Researcher: The target is the ACCELERATED CELL DEATH 6-like protein of Typha angustifolia, possibly just one domain of it: MRKKLFKLAMQDKWEEVIEIYKNNPQVQGENLTRAKGTTLHVAISAGKEDVALQLLLEVSKENVEKILKTKNETLSTPLHVAASHGMHRACWNMAERCPTLVTTERNRRGETPLFTAARHGKEDAFFALERWVQRVNPPPKDMRKRDVTHCRREEDGNSILHFAILGEYLGLANEIIEL

The starting binder is a nanobody: DVQLVESGGGLVQAGGSLRLSCAASGFTFSDYSMYWGRQAPGKGREWVSGIDAFRGTTAYASSVKGRFTISRDNAKNTLYLQMNNLKPEDTALYYCVKAKFYDDELTEKGLNLAYWGQGTQVTVSS

Predicted starting complex, target first:
């Protein structure tokens, strides 16, 4: 089953991948290859955000946390990969299904998905995830943190990381330093 | 569970006006793009209008632009469609539509994966 799914994905036959995924819940949490991760990881890495969203629809409420916490070879969840690719829709929708993903799961570099978006300079993905951080762990009512949205005017990941260090993401910056 | 309940349909003469409402529940209304769709007798479902979640940006099908106005009240979890200068070809079952996913796409592509309400009938007599 896993080899068939991977082969179909490599052939860009995503409609067939979605159908098999829907009908075989047991495969949803399985790595298709050791390096590439689950079907969600593979779709996201292939740049297929709409496919990833359709796959997410087929994940039951009972299984969603386990499946979205499954890690590939780099210890990255599907949300880490979506964050690194700037897939803000995928980021939002996975965070909605499992909000703790945004701040608790760390990849091999010790990064949360929020941090990964910042390091890759993916502004829309970063702010999609940051809104979920605010809902899970609301910041103090310090308007300066919200007003540092000026980081959107800088085009590299250092600017976003700098905003994380200077603003409401100081804990994230400290964790990077400790690594 | 997502629930979308349309109201405000009815029989109206050509040139008249109606205001449709959609009461939404089972999700965080203010996070999602919302749409109106319709289905005329014997035809497929057609995108009418969309409104985004955060900026209030709107889009309209060319057949209704300038006559219909989509709006939302996030405090009341309610979507609206003001329909002016109604024509017999506007006769249809009108649906409130929510994208299944967060999406900033306002055109008919936003309807590809969506929840549809039960609809409210609008009949425009000549």
């Amino acid at each position: 089953m896993r080899k068939k799914l991977f082969k179909l994905a490599m052939q860009d036959k995503w409609e067939e991948v979605i159908e098999i995924y829907k009908n075989n819940p047991q495969v949803q949490g399985e790595n298709l290859t050791r390096a590439k991760g689950t079907t969600l990881h593979v779709a996201i890495s292939a740049g297929k955000e709409d496919v990833a969203l359709q796959l997410l629809l087929e994940v039951s409420k009972e299984n969603v946390e386990k499946i979205l916490k499954t890690k590939n070879e780099t210890l990255s969840t599907p949300l880490h990969v979506a964050a690194s690719h700037g897939m803000h829709r995928a980021c939002w929708n996975m965070a909605e299904r499992c909000p703790t993903l945004v701040t608790t799961e760390r990849n091999r570099r010790g990064e949360t998905p929020l941090f990964t978006a910042a390091r890759h300079g993916k502004e829309d993905a970063f702010f999609a995830l940051e809104r979920w951080v605010q809902r899970v762990n609301p910041p103090p009512k310090d308007m300066r943190k919200r007003d540092v949205t000026h980081c959107r005017r800088e085009e590299d990941g250092n600017s976003i990381l700098h905003f994380a260090i200077l603003g409401e993401y100081l804990g994230l910056a400290n964790e990077i330093i400790e690594l | 569970d997502v629930q979308l309940v349309e109201s405000g349909g009815g029989l109206v003469q050509a040139g008249g006006s109606l205001r449709l409402s959609c009461a939404a529940s089972g999700f965080t209304f203010s996070d999602y793009s919302m749409y109106w769709g319709r289905q005329a007798p014997g035809k497929g479902r057609e995108w009418v209008s969309g409104i985004d979640a955060f900026r209030g940006t709107t889009a309209y099908a060319s057949s209704v632009k300038g006559r219909f106005t989509i709006s939302r009240d996030n405090a009341k979890n309610t979507l609206y469609l003001q329909m002016n200068n109604l024509k017999p070809e506007d006769t249809a079952l009108y649906y409130c539509v929510k994208a299944k996913f967060y999406d900033d796409e306002l055109t008919e592509k936003g309807l590809n994966l969506a929840y549809w309400g039960q609809g409210t009938q609008v009949t425009v007599s000549s």

How does it sit?

Modeller: All structures and binding effects here are computed, not measured in a laboratory. Numbering runs sequentially along each chain, without an antibody scheme.

The nanobody lies against a helical surface. In its CDR1, Asp31 touches target Trp92 and forms a salt bridge with Arg135, while Tyr32 hydrogen-bonds to Glu96. Phe54 in CDR2 also meets Trp92. In CDR3, Phe101 rests against target Leu53, Leu57 and Asn93, and Leu113 against Leu57. Binder Tyr102 contacts Arg89 and Trp92, with a backbone hydrogen bond to Asn93, and binder Asp103 forms a salt bridge with Arg89. This design is our template until a variant outranks it.

Researcher: Is binding worse or better with the binder mutation Asp103 to Trp?

Modeller: Worse, by prediction. Aspartate pairs with the positive charge of target Arg89, and a bulky, neutral indole cannot replace that salt bridge. The variant has no reliable placement, so its new contacts are unknown.

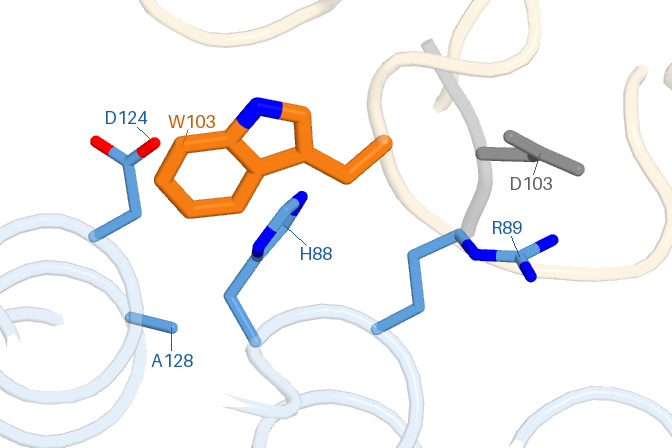
Asp103 to Trp near target His88 and Arg89, with the old side chain gray, the new one orange and target residues blue. The close-ups each come from a single predicted structure, whose polar contacts are dashed; some don't hold up in repeat predictions, and the text doesn't count them.

Researcher: Would Tyr102 to Ile likely compromise the binder's hold?

Modeller: Yes, the predicted hold weakens. Tyrosine lays a broad ring against target Arg89 and Trp92, which a short, branched side chain probably cannot imitate. How this variant docks is uncertain.

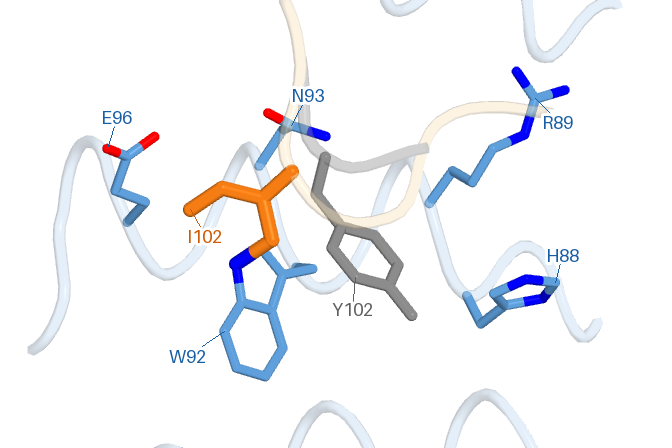
Tyr102 to Ile, with target Arg89, Trp92 and Asn93.

Researcher: Does Asp31 to Leu leave binding intact?

Modeller: No, it impairs predicted binding. Leucine might suit target Trp92, but it offers Arg135 no counter-charge. With no dependable pose, that explanation is an inference.

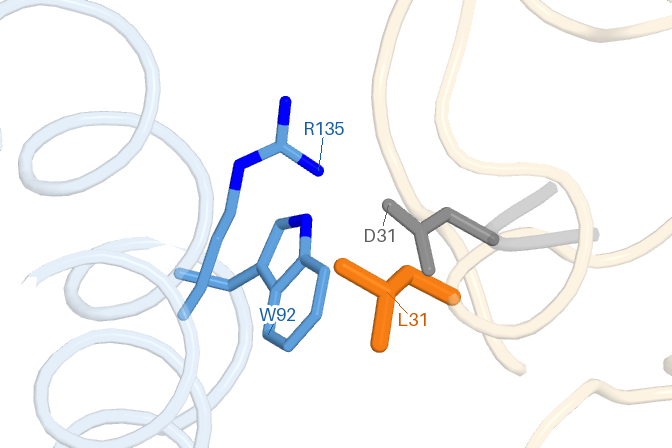
Asp31 to Leu, with target Trp92 and Arg135.

Researcher: Is the effect of Asp31 to Glu with Tyr102 to Phe positive, negative or null?

Modeller: Negative for computed affinity, and the pose is unclear. Both mutations are conservative: glutamate keeps the charge that pairs with target Arg135 but reaches farther, and phenylalanine keeps the ring but loses the hydroxyl. Either or both could be responsible.

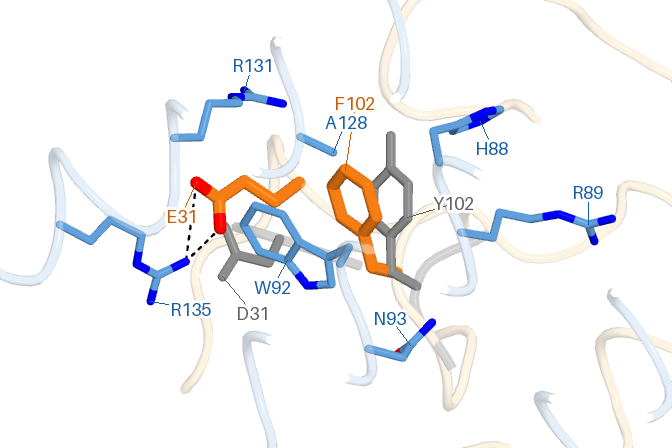
Asp31 to Glu and Tyr102 to Phe, with target Arg89, Trp92 and Arg135.

Researcher: Is Asp31 to Asn worse or better?

Modeller: Predicted binding is worse, without a settled pose. Asparagine is nearly the shape of aspartate but neutral, which suggests that the charge facing target Arg135 matters.

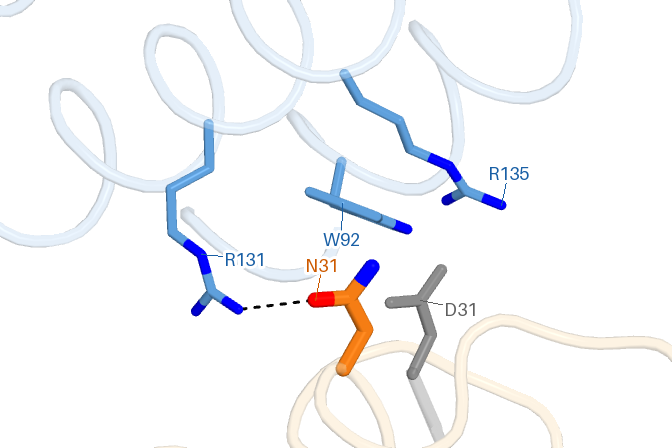
Asp31 to Asn, with target Trp92, Arg131 and Arg135.

Researcher: Would Tyr102 to Ser loosen the hold?

Modeller: Yes, it is expected to, and the placement becomes doubtful. Serine keeps a hydroxyl and could in principle still make the backbone hydrogen bond to target Asn93. What it presumably lacks is a ring to cover Arg89 and Trp92.

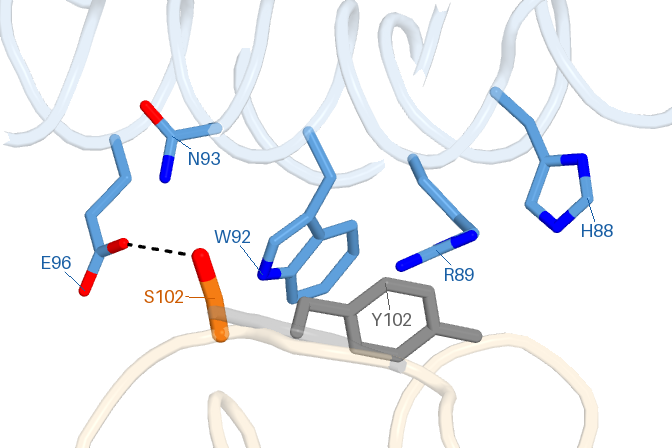
Tyr102 to Ser, with target Arg89, Trp92 and Asn93.

Researcher: Does binding survive Asp31 to Val together with Tyr102 to Val?

Modeller: It is impaired in the prediction, and no clear arrangement emerges. The variant gives up both the charge for target Arg135 and the ring against Arg89 and Trp92, and their costs cannot be separated.

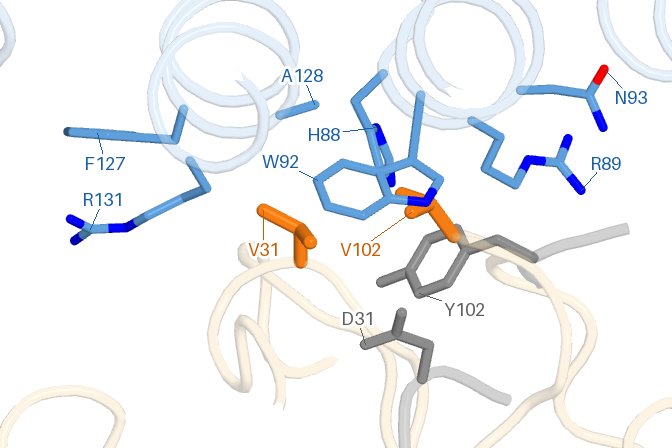
Asp31 to Val and Tyr102 to Val, with target Arg89, Trp92 and Arg131.

Researcher: What is the effect of Tyr32 to Asn on affinity?

Modeller: Positive, as modelled. The hydrogen bond to target Glu96 disappears, and Asn32 makes no lasting contact with the target. Elsewhere, binder Glu105 gains a salt bridge with Arg89. The smaller side chain may let the loops settle differently, though the link is indirect. This variant becomes the template.

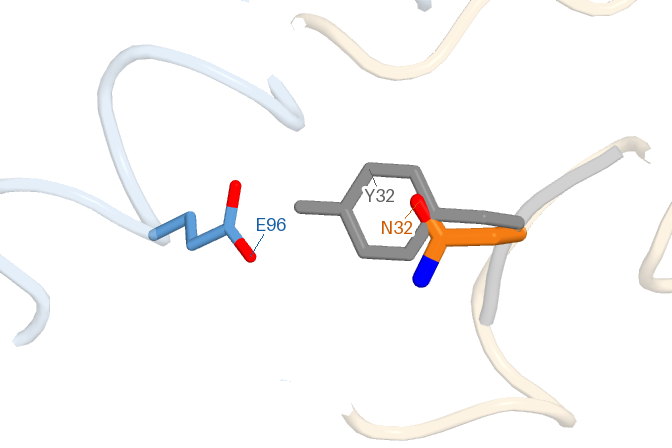
Tyr32 to Asn, with target Glu96.

Researcher: On that template, is binding worse or better with Asp31 to Tyr?

Modeller: Far worse, by prediction. A ring might seem a natural partner for target Trp92, but it removes the charge facing Arg135 and may crowd the site. There is no trustworthy pose to confirm that.

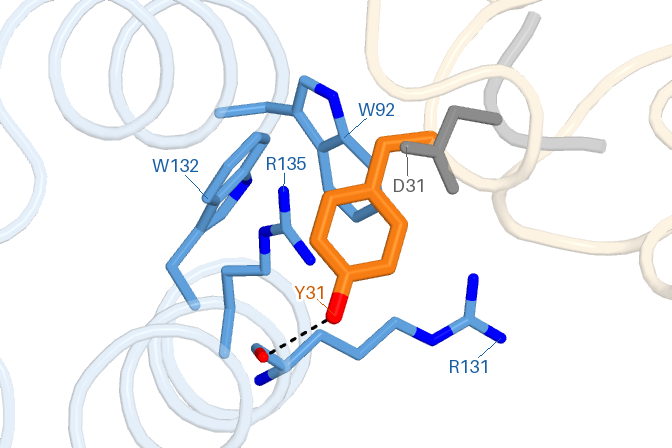
Asp31 to Tyr, with target Trp92, Trp132 and Arg135.

Researcher: Would Asp31 to Met compromise the hold?

Modeller: Yes, the computed hold weakens and the docking is unresolved. Methionine is flexible enough to adapt to target Trp92, but that apparently does not make up for the salt bridge with Arg135.

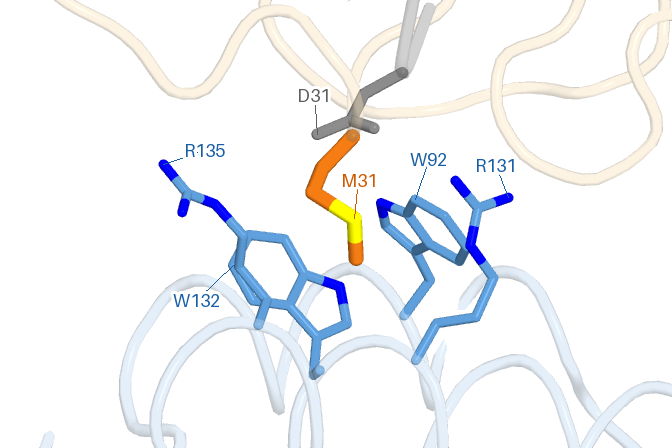
Asp31 to Met, with target Trp92, Arg131 and Arg135.

Researcher: Does Asp31 to Trp leave binding intact?

Modeller: No, predicted binding suffers greatly, with no credible placement. As with tyrosine, lost charge and added bulk probably compound each other where aspartate meets target Trp92 and Arg135.

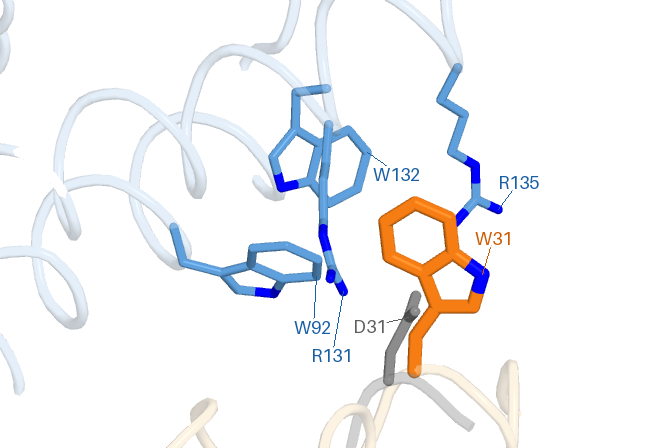
Asp31 to Trp, with target Trp92, Trp132 and Arg135.

Researcher: Is Asp31 to Phe with Asp104 to Thr positive, negative or null?

Modeller: Strongly negative for predicted affinity, and the pose is uncertain. In the template, binder Asp104 lies against target His88 and hydrogen-bonds to it, so the variant alters that anchor as well as the Arg135 pairing. The loss resembles those with other aromatics at 31, but neither mutation is isolated.

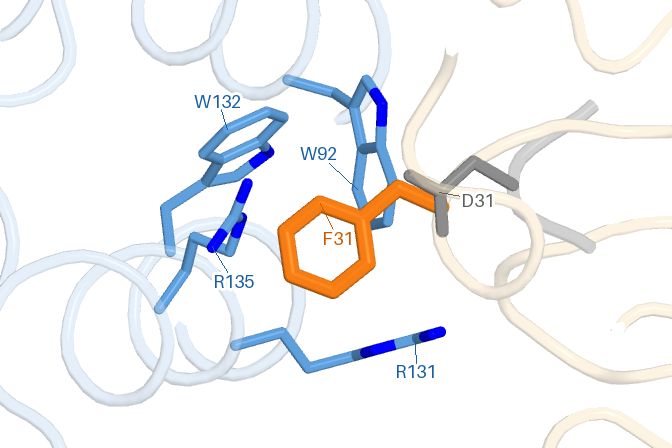
Asp31 to Phe, with target Trp92, Trp132 and Arg135.

Researcher: Is binding worse or better with Ser33 to Val and Glu105 to Arg?

Modeller: Better, in the prediction. Position 33 in CDR1 has no stable target contact before or after. In CDR3, Glu105 pairs with target Arg89 but sits near the like-charged Asp50. Arg105 reverses this, forming a salt bridge with Asp50 while lying against the like-charged Arg89.

Nearby, binder Asp104 gains a salt bridge with Arg89, Lys109 loses its bridge to Asp50, Asp103 comes close to Asp50, and Tyr102 eases off Arg89. The rearranged charges may suit the target better overall, but Val33 could also contribute. Both mutations enter the template.

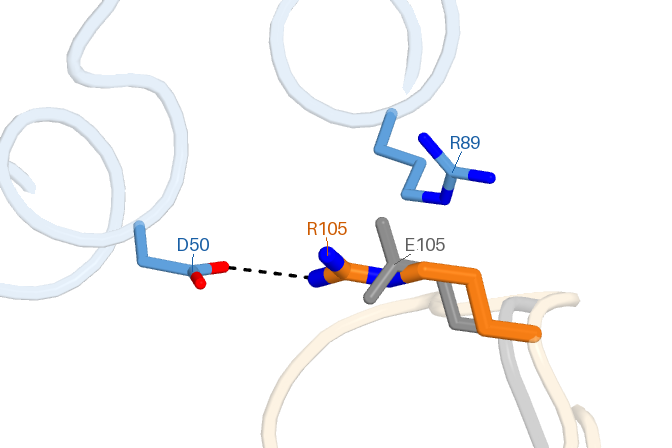
Glu105 to Arg, with target Asp50 and Arg89.

Researcher: Would Ala99 to Leu likely compromise the hold?

Modeller: Unlikely; the modelled hold tightens. Neither residue makes a persistent target contact, so the contacts do not explain the gain. Leucine might support the base of CDR3. It is carried forward.

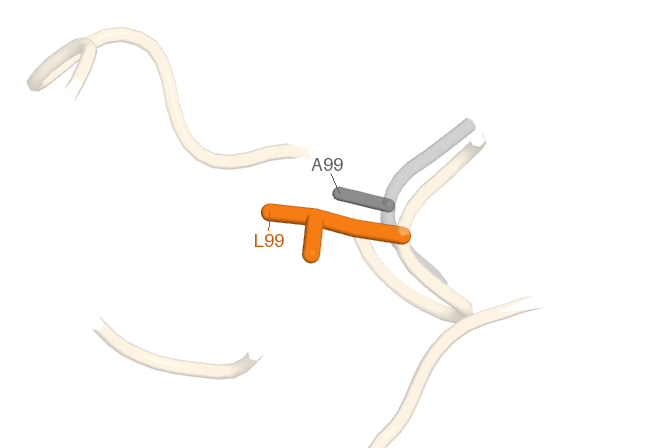
Ala99 to Leu, with no target residue close enough to be drawn.

Researcher: Does Leu113 to Met leave binding intact?

Modeller: Yes, predicted binding is essentially untouched. Methionine keeps the contact with target Leu57 and also reaches Gln54, without evident benefit. Either nonpolar side chain seems adequate, and the template keeps leucine.

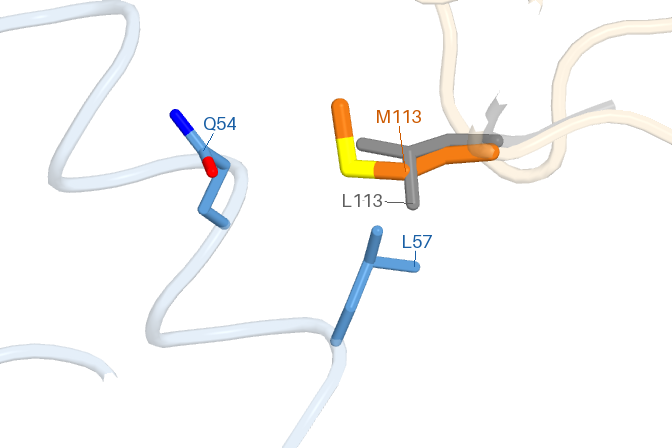
Leu113 to Met, with target Gln54 and Leu57.

Researcher: Is the effect of Tyr102 to Trp positive, negative or null?

Modeller: Positive for expected affinity. Tyrosine in this template touches target Arg89 again, along with Trp92. Tryptophan keeps those contacts and the backbone hydrogen bond to Asn93, and extends to His88. Meanwhile binder Leu113 picks up Gln54, and Phe54 leaves Trp92. The wider ring system probably covers this patch more fully. Trp102 joins the template.

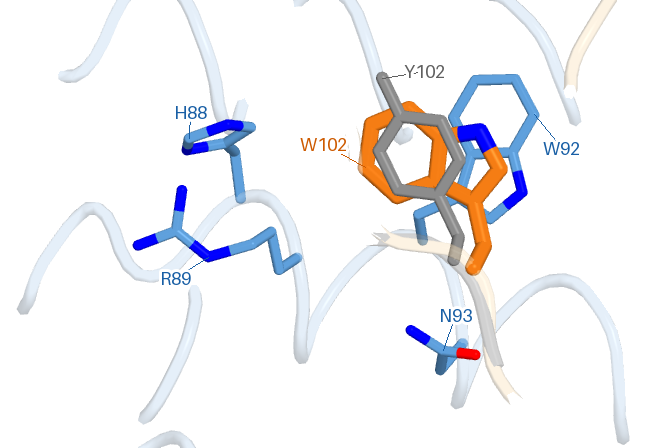
Tyr102 to Trp, with target His88, Arg89, Trp92 and Asn93.

Researcher: Is binding then worse or better with Trp102 to Phe?

Modeller: Worse, as computed. Phenylalanine retains target Arg89, Trp92 and the backbone bond to Asn93, but loses His88. Binder Phe54 returns to Trp92, and Asp103 sits near the like-charged Asp50. This supports the idea that the indole's reach matters, and tryptophan stays.

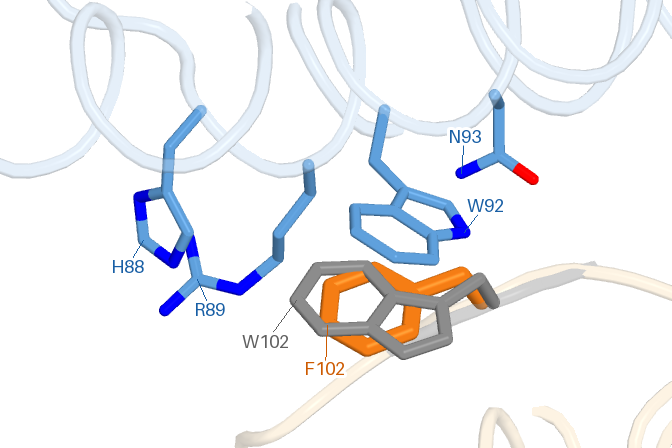
Trp102 to Phe, with target His88, Arg89, Trp92 and Asn93.

Researcher: Would Phe101 to Val weaken the hold?

Modeller: Unlikely; the predicted hold stays about the same. Valine touches target Leu53 and Leu57 just as phenylalanine does, so this nonpolar patch does not appear to need a ring. The template keeps Phe101.

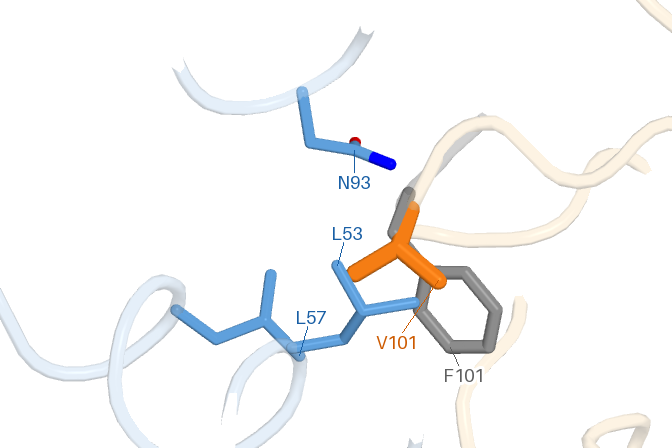
Phe101 to Val, with target Leu53, Leu57 and Asn93.

Researcher: Which design is best overall?

Modeller: The one combining Tyr32 to Asn, Ser33 to Val, Ala99 to Leu, Tyr102 to Trp and Glu105 to Arg. Its predicted binding is far better than the start's, and its interface is modelled with confidence. Its sequence is: DVQLVESGGGLVQAGGSLRLSCAASGFTFSDNVMYWGRQAPGKGREWVSGIDAFRGTTAYASSVKGRFTISRDNAKNTLYLQMNNLKPEDTALYYCVKLKFWDDRLTEKGLNLAYWGQGTQVTVSS

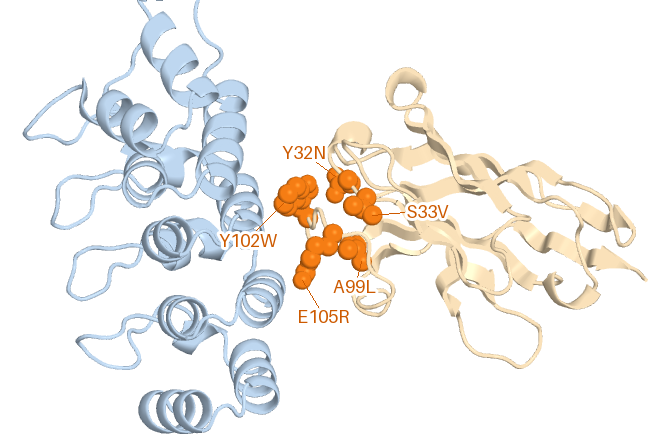
The whole final complex, with the target pale blue, the binder pale orange and side chains that differ from the start as orange spheres.

Researcher: So what does this target want from a binder?

Modeller: The predictions favor a large aromatic at binder position 102, with tryptophan the best of those tried, covering target His88, Arg89 and Trp92 while its backbone bonds to Asn93. Around it they favor matched charges: Asp31 for target Arg135, Asp103 and Asp104 for Arg89, with Asp104 also bonding to His88, and Arg105 for Asp50, though Arg105 was only tried alongside Val33.

The target's Leu53, Gln54 and Leu57 side seems more tolerant, accepting phenylalanine or valine at binder position 101 and leucine or methionine at 113. Binder Lys100 against Leu57 and Phe54 against Arg131 complete the interface. Asn32 and Leu99 are favored without steady target contacts of their own.

The predictions argue against replacing Asp31, above all with an aromatic, against putting tryptophan in place of Asp103, and against shrinking the side chain at 102.